# Reshaping a nanobody against a SEL1-like repeat protein

The target was a SEL1-like repeat protein from Alphaproteobacteria, or possibly one domain of it: MLKSIIRNSILSVGLFMTIGSLANASTHDMIPNIDDQKIVDFEYFERKQDRCLEAFSRSEFEVAFAICTPLAKIGFRDAQLVTGLLYAYGEGTDKNLQRAKIWLMEALKNGREDAAQALSEFGMD

The starting binder was a nanobody of 118 residues: QVQLVEYGGGSVQAGGYLRLSCVASGSVSSILNMGWYRQAPGKERELVASIFYFNITYYADSVKGRFTISRDNAKNTVYLQMNSLKPEDTAVYYCAARGKGEKRRAYWGQGTQVTVSS

The predicted pose of the binder on its target:
């Protein structure tokens, strides 16, 4: 009872505790070679996501666009949000509000609820 | 023109905590993100944490799980909560703000000393 409420209401804390568990659970029944390859791929893409966000943080927008766009195409929602913002602002790429909307909607679909605010602020909703 | 003022630095024993704040003033509407950098003696300044429009956050590996960045848009203030402090966290901490377009250059605060004793 209290634990289920905590999981629902403490998204910032419970999510951190369960992210590793969910990732491990999702690979639990895979064959050993596939499990090893998925573990290596997971660490590789986690590092790439960190590089995407770091470049964006440093206003290295051309680098951010180059790193974040392939990640967005694979379905990583944080990279989808960043890529949408880069198109919306015209940073690291030519401004393109149509592409920005597509990426922001994908991020929203994949659980970035704050992408809805970006869509609203750019008049895309 | 953006001005940044840091508050909350000081000395603390290992395992302790501090909360830094950074108040932005001036042309704050041009800011794309704000963050914290630190520079220890003899080392290059390194990015510690940043927060963007829409609460996208980044943390350096060395502080993940211990530091939390947040903001209060009504006060144009960004906070860094530093828990489980280690002597390796000893540095001058700088608030930085980065703009969009021509304003890509970083604006820096004066820095605040954080010292963590064993």
């Amino acid at each position: 009872m209290l634990k289920s409420i905590i999981r629902n209401s403490i998204l910032s804390v419970g999510l951190f505790m369960t992210i590793g568990s969910l990732a491990n659970a999702s690979t639990h029944d895979m064959i050993p070679n596939i499990d090893d390859q998925k573990i290596v791929d997971f660490e590789y893409f986690e590092r790439k996501q960190d590089r995407c966000l770091e470049a964006f943080s440093r206003s290295e927008f051309e680098v951010a666009f180059a790193i974040c766009t392939p990640l967005a195409k694979i379905g990583f929602r944080d990279a989808q949000l960043v890529t949408g913002l880069l198109y919306a602002y015209g940073e690291g790429t030519d401004k393109n509000l149509q592409r920005a909307k597509i990426w922001l909607m994908e991020a929203l679909k994949n659980g970035r609820e704050d992408a809805a605010q970006a869509l609203s602020e750019f008049g895309m909703d | 023109q953006v001005q940044l003022v840091e508050y909350g630095g000081g000395s603390v024993q290992a395992g302790g905590y501090l909360r830094l704040s950074c108040v932005a003033s001036g042309s704050v509407s041009s800011i794309l993100n704000m963050g914290w950098y630190r520079q220890a003696p003899g080392k290059e300044r390194e990015l510690v944490a940043s927060i963007f429009y829409f609460n996208i956050t980044y943390y350096a590996d060395s502080v993940k799980g211990r530091f939390t960045i947040s903001r209060d848009n009504a006060k144009n203030t960004v906070y860094l909560q530093m828990n489980s402090l280690k002597p390796e966290d000893t540095a001058v901490y700088y608030c930085a703000a980065r703009g969009k377009g021509e304003k890509r250059r970083a604006y820096w605060g004066q820095g605040t000393q954080v010292t963590v004793s064993s």

The site was mostly helical. Binder CDR2 lay across the target's hydrophobic Phe56, Leu81 and Leu85, with acidic Asp50, Glu54 and Glu121 on the flanks, while CDR1 and CDR3 reached Phe61, Tyr89 and Glu91. Numbering runs sequentially along each chain, not by an antibody scheme.

Every structure and binding effect described here was predicted by computer, and none was measured at the bench. Each variant was built on and compared with the best design so far, called the template.

## 1. Phe54Gly and Arg98Val

With Phe54Gly in CDR2 and Arg98Val in CDR3, computed binding fell steeply. Binder Phe54 had rested against the target's Leu85, Gln117 and Ala118, and Arg98 against its Ser59. The variant could not be placed reliably. Removing the ring plausibly left a hydrophobic patch uncovered, though either change could have contributed.

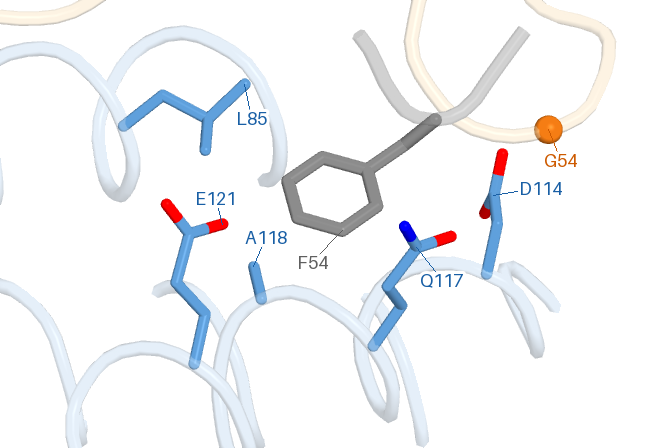
Phe54Gly near target Leu85, Gln117, Ala118 and Glu121, with the old side chain gray, the new residue orange and the target's residues blue. Each close-up shows one of several predicted models, with close polar atoms joined by dashes; only those that persist from model to model count as bonds in the text.

## 2. Tyr53Arg and Ala106Phe

Tyr53Arg in CDR2 and Ala106Phe in CDR3 were predicted to improve binding greatly. The tyrosine had hydrogen-bonded to target Glu121, whereas arginine formed a salt bridge, answering the carboxylate with a positive charge. Binder Phe52 also gained contact with target Leu85 and Tyr89, and the Phe54 backbone bonded to target Arg112. Position 106 made no lasting contact before or after, which favored the salt bridge as the explanation without proving it. This variant became the template.

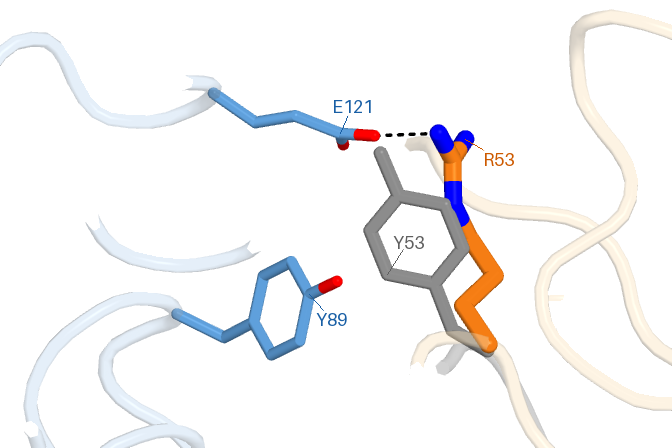
Tyr53Arg with target Tyr89 and Glu121.

## 3. Phe52Tyr and Thr57Ser

Computed binding went down with Phe52Tyr and Thr57Ser, both in CDR2. Binder Phe52 had nestled among target Phe56, Leu85 and Tyr89, and tyrosine lost the Tyr89 contact. Its hydroxyl may have been awkward in so nonpolar a spot. Binder position 57 only grazed target Leu53 with either residue.

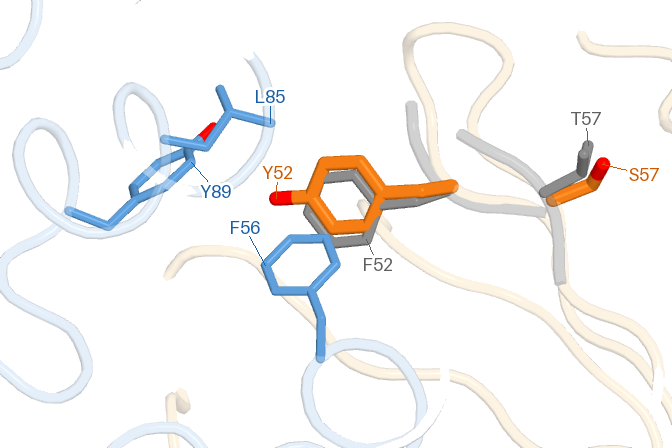
Phe52Tyr and Thr57Ser with target Phe56, Leu85 and Tyr89.

## 4. Phe52Leu and Arg98Gln

The pairing of Phe52Leu with Arg98Gln was predicted to impair binding. Leucine lay against target Phe56 and Ser57 but no longer reached Leu85 or Tyr89, suggesting that it could not fill the ring's place. Glutamine preserved the arginine's hydrogen bond to target Ser59. Elsewhere, binder Leu32 left target Tyr89, and binder Tyr58 lost its hydrogen bond to target Glu54.

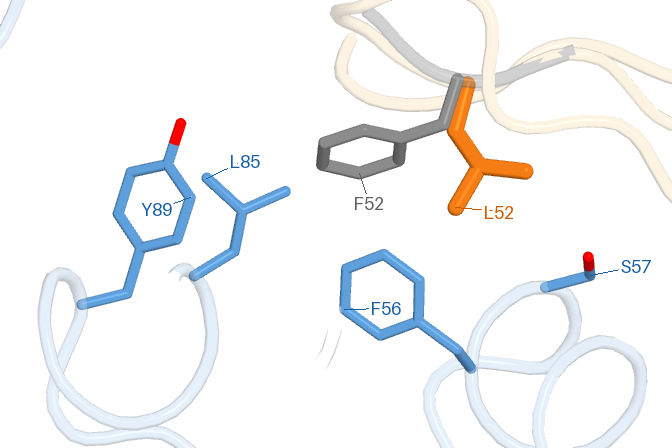
Phe52Leu with target Phe56, Ser57, Leu85 and Tyr89.

## 5. Phe54Gly and Arg98Val

Phe54Gly and Arg98Val, now made on the Arg53 template, sent computed binding sharply down again. Here binder Phe54 had covered target Leu85, Gln117, Ala118 and Glu121, and Arg98 had hydrogen-bonded to target Ser59. No dependable complex emerged, so the earlier gains evidently could not offset this pair.

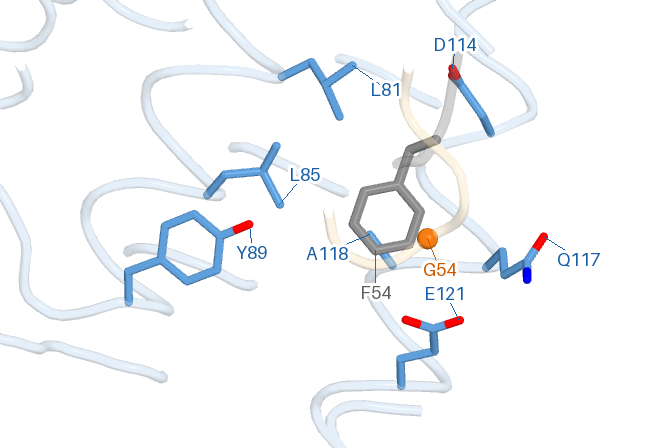
Phe54Gly with target Leu81, Leu85, Tyr89, Ala118 and Glu121.

## 6. Tyr58His and Arg104Lys

Tyr58His in CDR2 and Arg104Lys in CDR3 lowered computed binding. Histidine still leaned on target Leu53 and Glu54, but its hydrogen bond went to Asp50 instead of Glu54. Lysine kept the positive charge yet lost the salt bridge to target Glu91, perhaps because that pairing needed arginine's longer, broader tip. Binder Ser50 also lost its hydrogen bond to target Ser57.

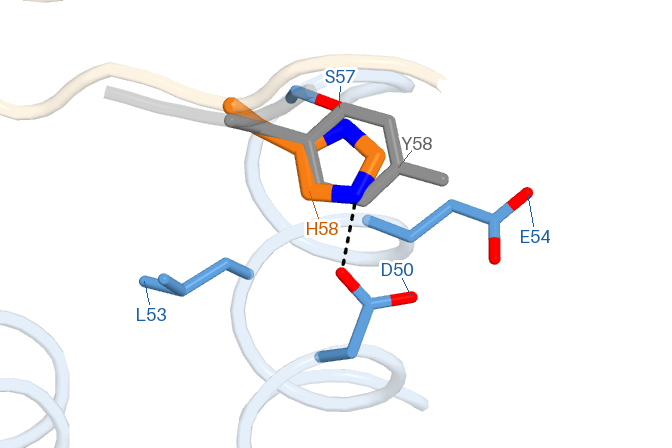
Tyr58His with target Asp50, Leu53, Glu54 and Ser57.

## 7. Phe54Val and Tyr58His

Together, Phe54Val and Tyr58His were predicted to impair binding severely. Valine only brushed target Leu85, Asp114 and Ala118, apparently too short to cover the ring's patch, and the backbone bond to Arg112 disappeared. Histidine moved from target Leu53 and Glu54 to Ser57. Binder Leu32 picked up target Phe61, but Asn33 and Ser50 lost their bonds to target Ser57, and Phe52 left target Leu85.

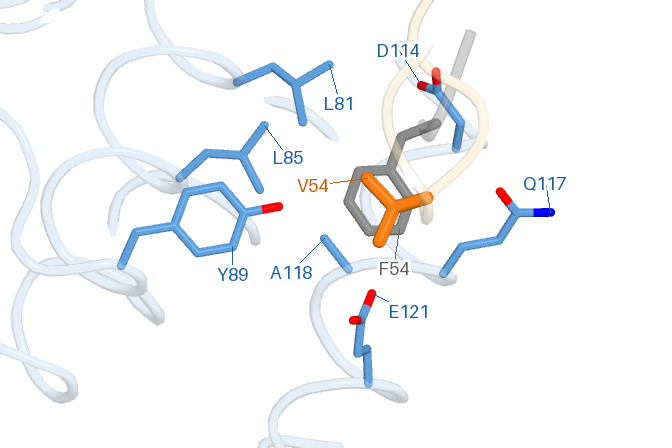
Phe54Val with target Leu85, Asp114, Gln117 and Ala118.

## 8. Phe52Val and Asn55Pro

A large drop in computed binding followed Phe52Val and Asn55Pro in CDR2. The variant had no trustworthy placement, leaving only the old contacts as a guide. Valine removed the ring among target Phe56, Leu85 and Tyr89, while proline constrained a backbone that had hydrogen-bonded to target Arg112. Either could have unseated the loop.

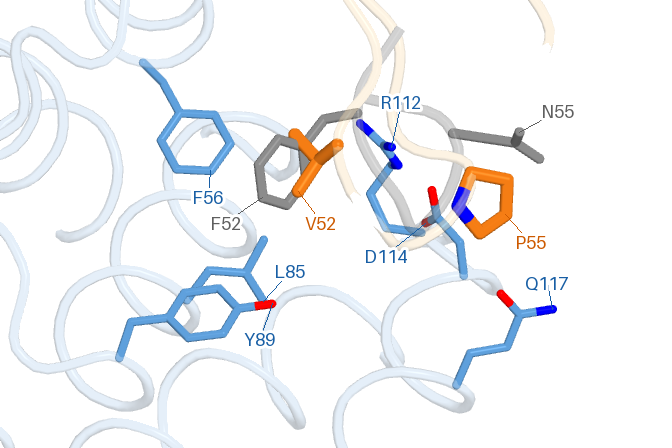
Phe52Val and Asn55Pro with target Phe56, Leu85, Tyr89 and Arg112.

## 9. Phe54Gly and Asn55Gly

When Phe54Gly was combined with Asn55Gly, computed binding fell a long way. Both original residues had bonded to target Arg112 through their backbones. Glycine could do that in principle, but two in a row probably loosened the loop, besides removing the ring from target Leu85 and Ala118. The binder's position on the target remained uncertain.

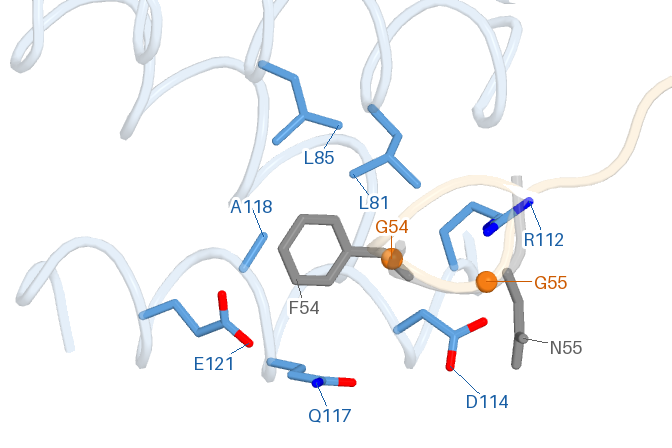
Phe54Gly and Asn55Gly, with the variant laid onto the earlier design's pose, near target Leu85, Arg112 and Ala118.

## 10. Ser50Val and Thr57Ser

Ser50Val and Thr57Ser, both in CDR2, were predicted to impair binding greatly. Binder Ser50 had hydrogen-bonded to target Ser57, while binder Thr57 had merely skimmed target Leu53. No credible complex was found. Valine's branched side chain may have crowded a close approach to the target helix.

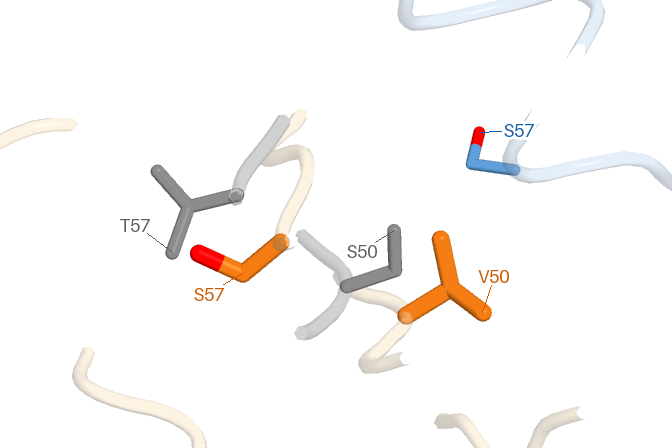
Ser50Val and Thr57Ser with target Ser57.

## 11. Ile56Val and Lys103Met

With Ile56Val in CDR2 and Lys103Met in CDR3, computed binding rose steeply. Valine held on to target Phe56 and Leu81 but gave up Val82. Lysine had found no stable partner, whereas methionine settled against target Phe61, Tyr89 and Glu91 and bonded through its backbone to Ser59. A flexible, nonpolar side chain suits aromatic surfaces, making this the likelier source of the gain.

Binder Arg98 also gained a bond to the backbone of target Ser57, although Asn33 and Ser50 lost their bonds to that residue and Tyr58 lost its bond to target Glu54. Both changes entered the template.

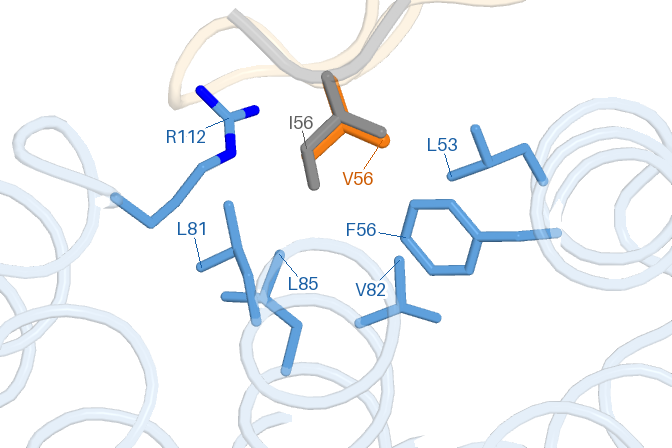
Ile56Val with target Phe56, Leu81, Val82 and Leu85.

## 12. Ser50Thr and Thr57Arg

Ser50Thr and Thr57Arg brought computed binding far down. The contacts did not explain why: threonine hydrogen-bonded to target Ser57, which the template's serine had only grazed, and binder Asn55 gained a bond to target Asp114. Arginine, like the residue it replaced, hardly met target Leu53. Branching at position 50 was again a suspect, but the arginine could not be ruled out.

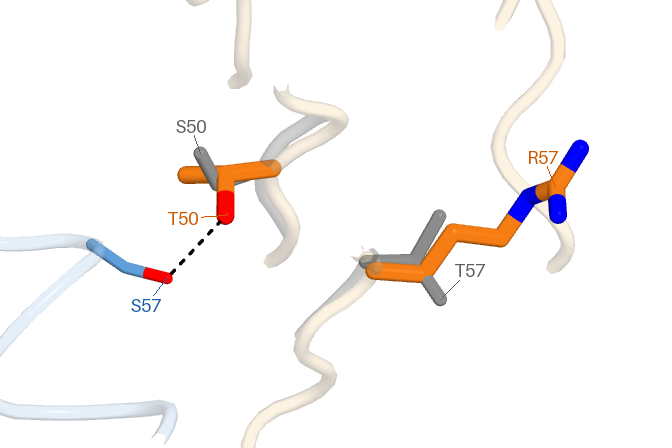
Ser50Thr and Thr57Arg with target Ser57.

## 13. Thr57Ile and Arg98Thr

Thr57Ile and Arg98Thr were predicted to improve binding. Isoleucine remained at the fringe of target Leu53, and Thr98 gave up the arginine's hydrogen bonds to target Ser57 and Ser59. In exchange, binder Asn33 and Ser50 recovered their bonds to target Ser57, and binder Phe106 came to rest on target Arg58. The shorter residue at 98 may have let its neighbors settle closer. This pair was carried into the template.

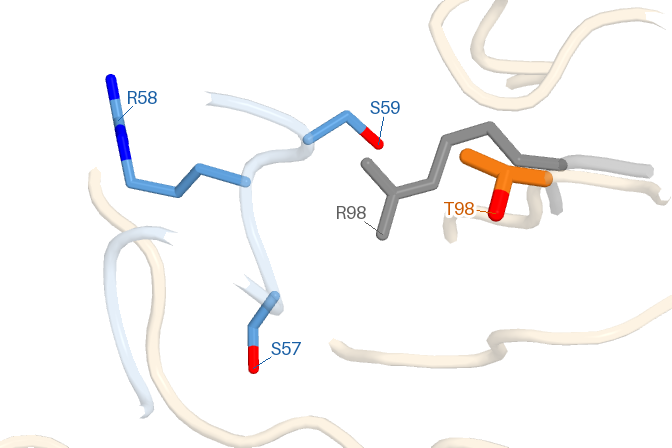
Arg98Thr with target Ser57, Arg58 and Ser59.

## 14. Phe52Tyr and Met103Phe

Computed binding declined with Phe52Tyr and Met103Phe. Binder Phe103 reproduced the methionine's contacts with target Ser59, Phe61, Tyr89 and Glu91. Tyr52, however, kept only target Phe56, losing Leu85 and Tyr89. That echoed variant 3 and pointed toward the added hydroxyl, although a cost from Phe103 remained possible.

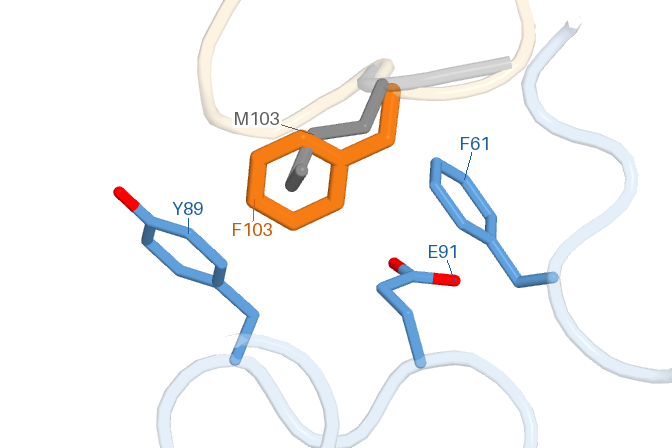
Met103Phe with target Phe61, Tyr89 and Glu91.

## 15. Asn55Tyr and Met103Asn

Asn55Tyr and Met103Asn were predicted to impair binding heavily. The binder shifted, and Tyr55 exchanged target Arg112 and Asp114 for hydrogen bonds to Tyr89 and Glu121 and contact with Gln117 and Ala118. Short, polar Asn103 held none of the methionine's partners. Binder Phe54 lost target Leu85 and Arg112, and Ser50 lost its bond to target Ser57. New contacts from binder Leu32, Asn33 and Leu47 apparently could not compensate.

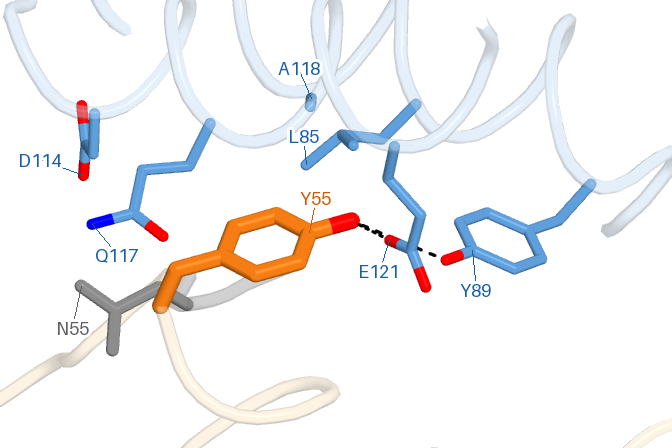
Asn55Tyr, with the old binder laid onto the new pose, near target Tyr89, Gln117, Ala118 and Glu121.

## 16. Arg53Tyr and Phe54Met

With Arg53Tyr and Phe54Met, computed binding went down. Tyrosine traded the salt bridge to target Glu121 for a hydrogen bond and spread over Leu81, Leu85, Asp114, Gln117 and Ala118, much of it the phenylalanine's former ground. Met54 engaged only target Asp114. Binder Phe52 lost target Leu85, and Leu32 moved from target Tyr89 to Phe56. Covering the patch from position 53 seemed a poorer arrangement than having both the salt bridge and the ring.

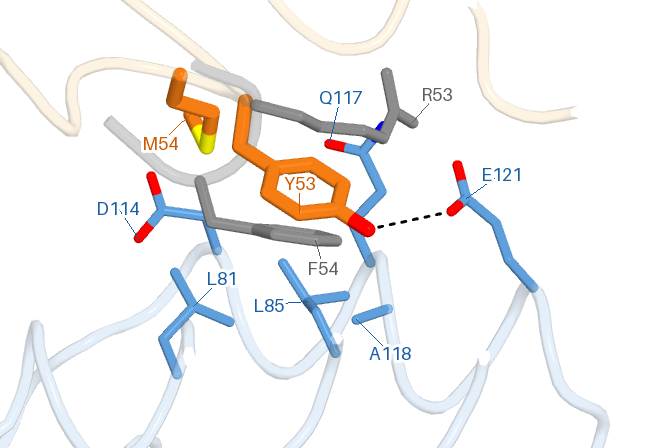
Phe54Met and Arg53Tyr, with the old binder laid onto the new pose, near target Leu85, Asp114, Ala118 and Glu121.

## What the target wanted

The best design was variant 13, carrying Tyr53Arg, Ile56Val, Thr57Ile, Arg98Thr, Lys103Met and Ala106Phe. Its interface was modelled with confidence, and its computed binding was far above that of the start.

Its sequence was: QVQLVEYGGGSVQAGGYLRLSCVASGSVSSILNMGWYRQAPGKERELVASIFRFNVIYYADSVKGRFTISRDNAKNTVYLQMNSLKPEDTAVYYCAATGKGEMRRFYWGQGTQVTVSS

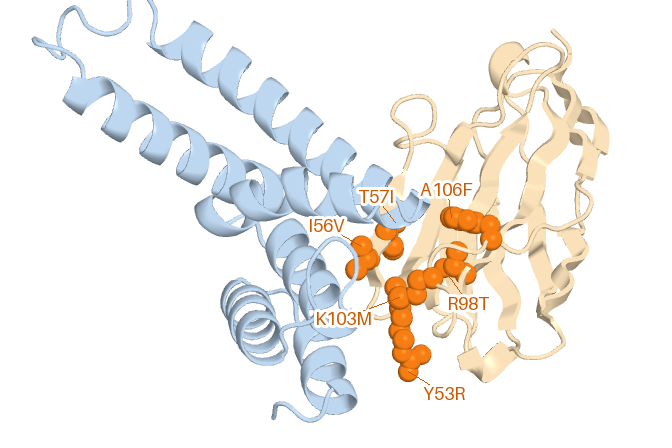
The final complex, with the target pale blue, the binder pale orange and the side chains that differ from the start as orange spheres.

Because changes came in pairs, preferences at single positions remained inferences. The predictions favored a hydrophobic core, with binder Phe52 among target Phe56, Leu85 and Tyr89, binder Phe54 over Leu85 and Ala118, and binder Val56 against Phe56 and Leu81. In CDR3 they favored nonpolar Met103 against target Phe61 and Tyr89, with Phe106 on target Arg58 and Ser59, alongside a small residue, threonine, at 98.

Around that core, they favored arginines facing the target's acids: binder Arg53 at Glu121, and Arg104 at Glu62 and Glu91. Small, polar Ser50 and Asn33 bonded to target Ser57, the backbone of Phe54 and Asn55 met target Arg112, and Tyr58 covered target Asp50, Leu53 and Glu54.

Computed binding fell in every variant that replaced binder Phe52, Phe54, Asn55 or Tyr58, put a branched residue at 50, or used lysine at 104. The predictions thus favored keeping the CDR2 rings intact and adding charged or nonpolar partners around them.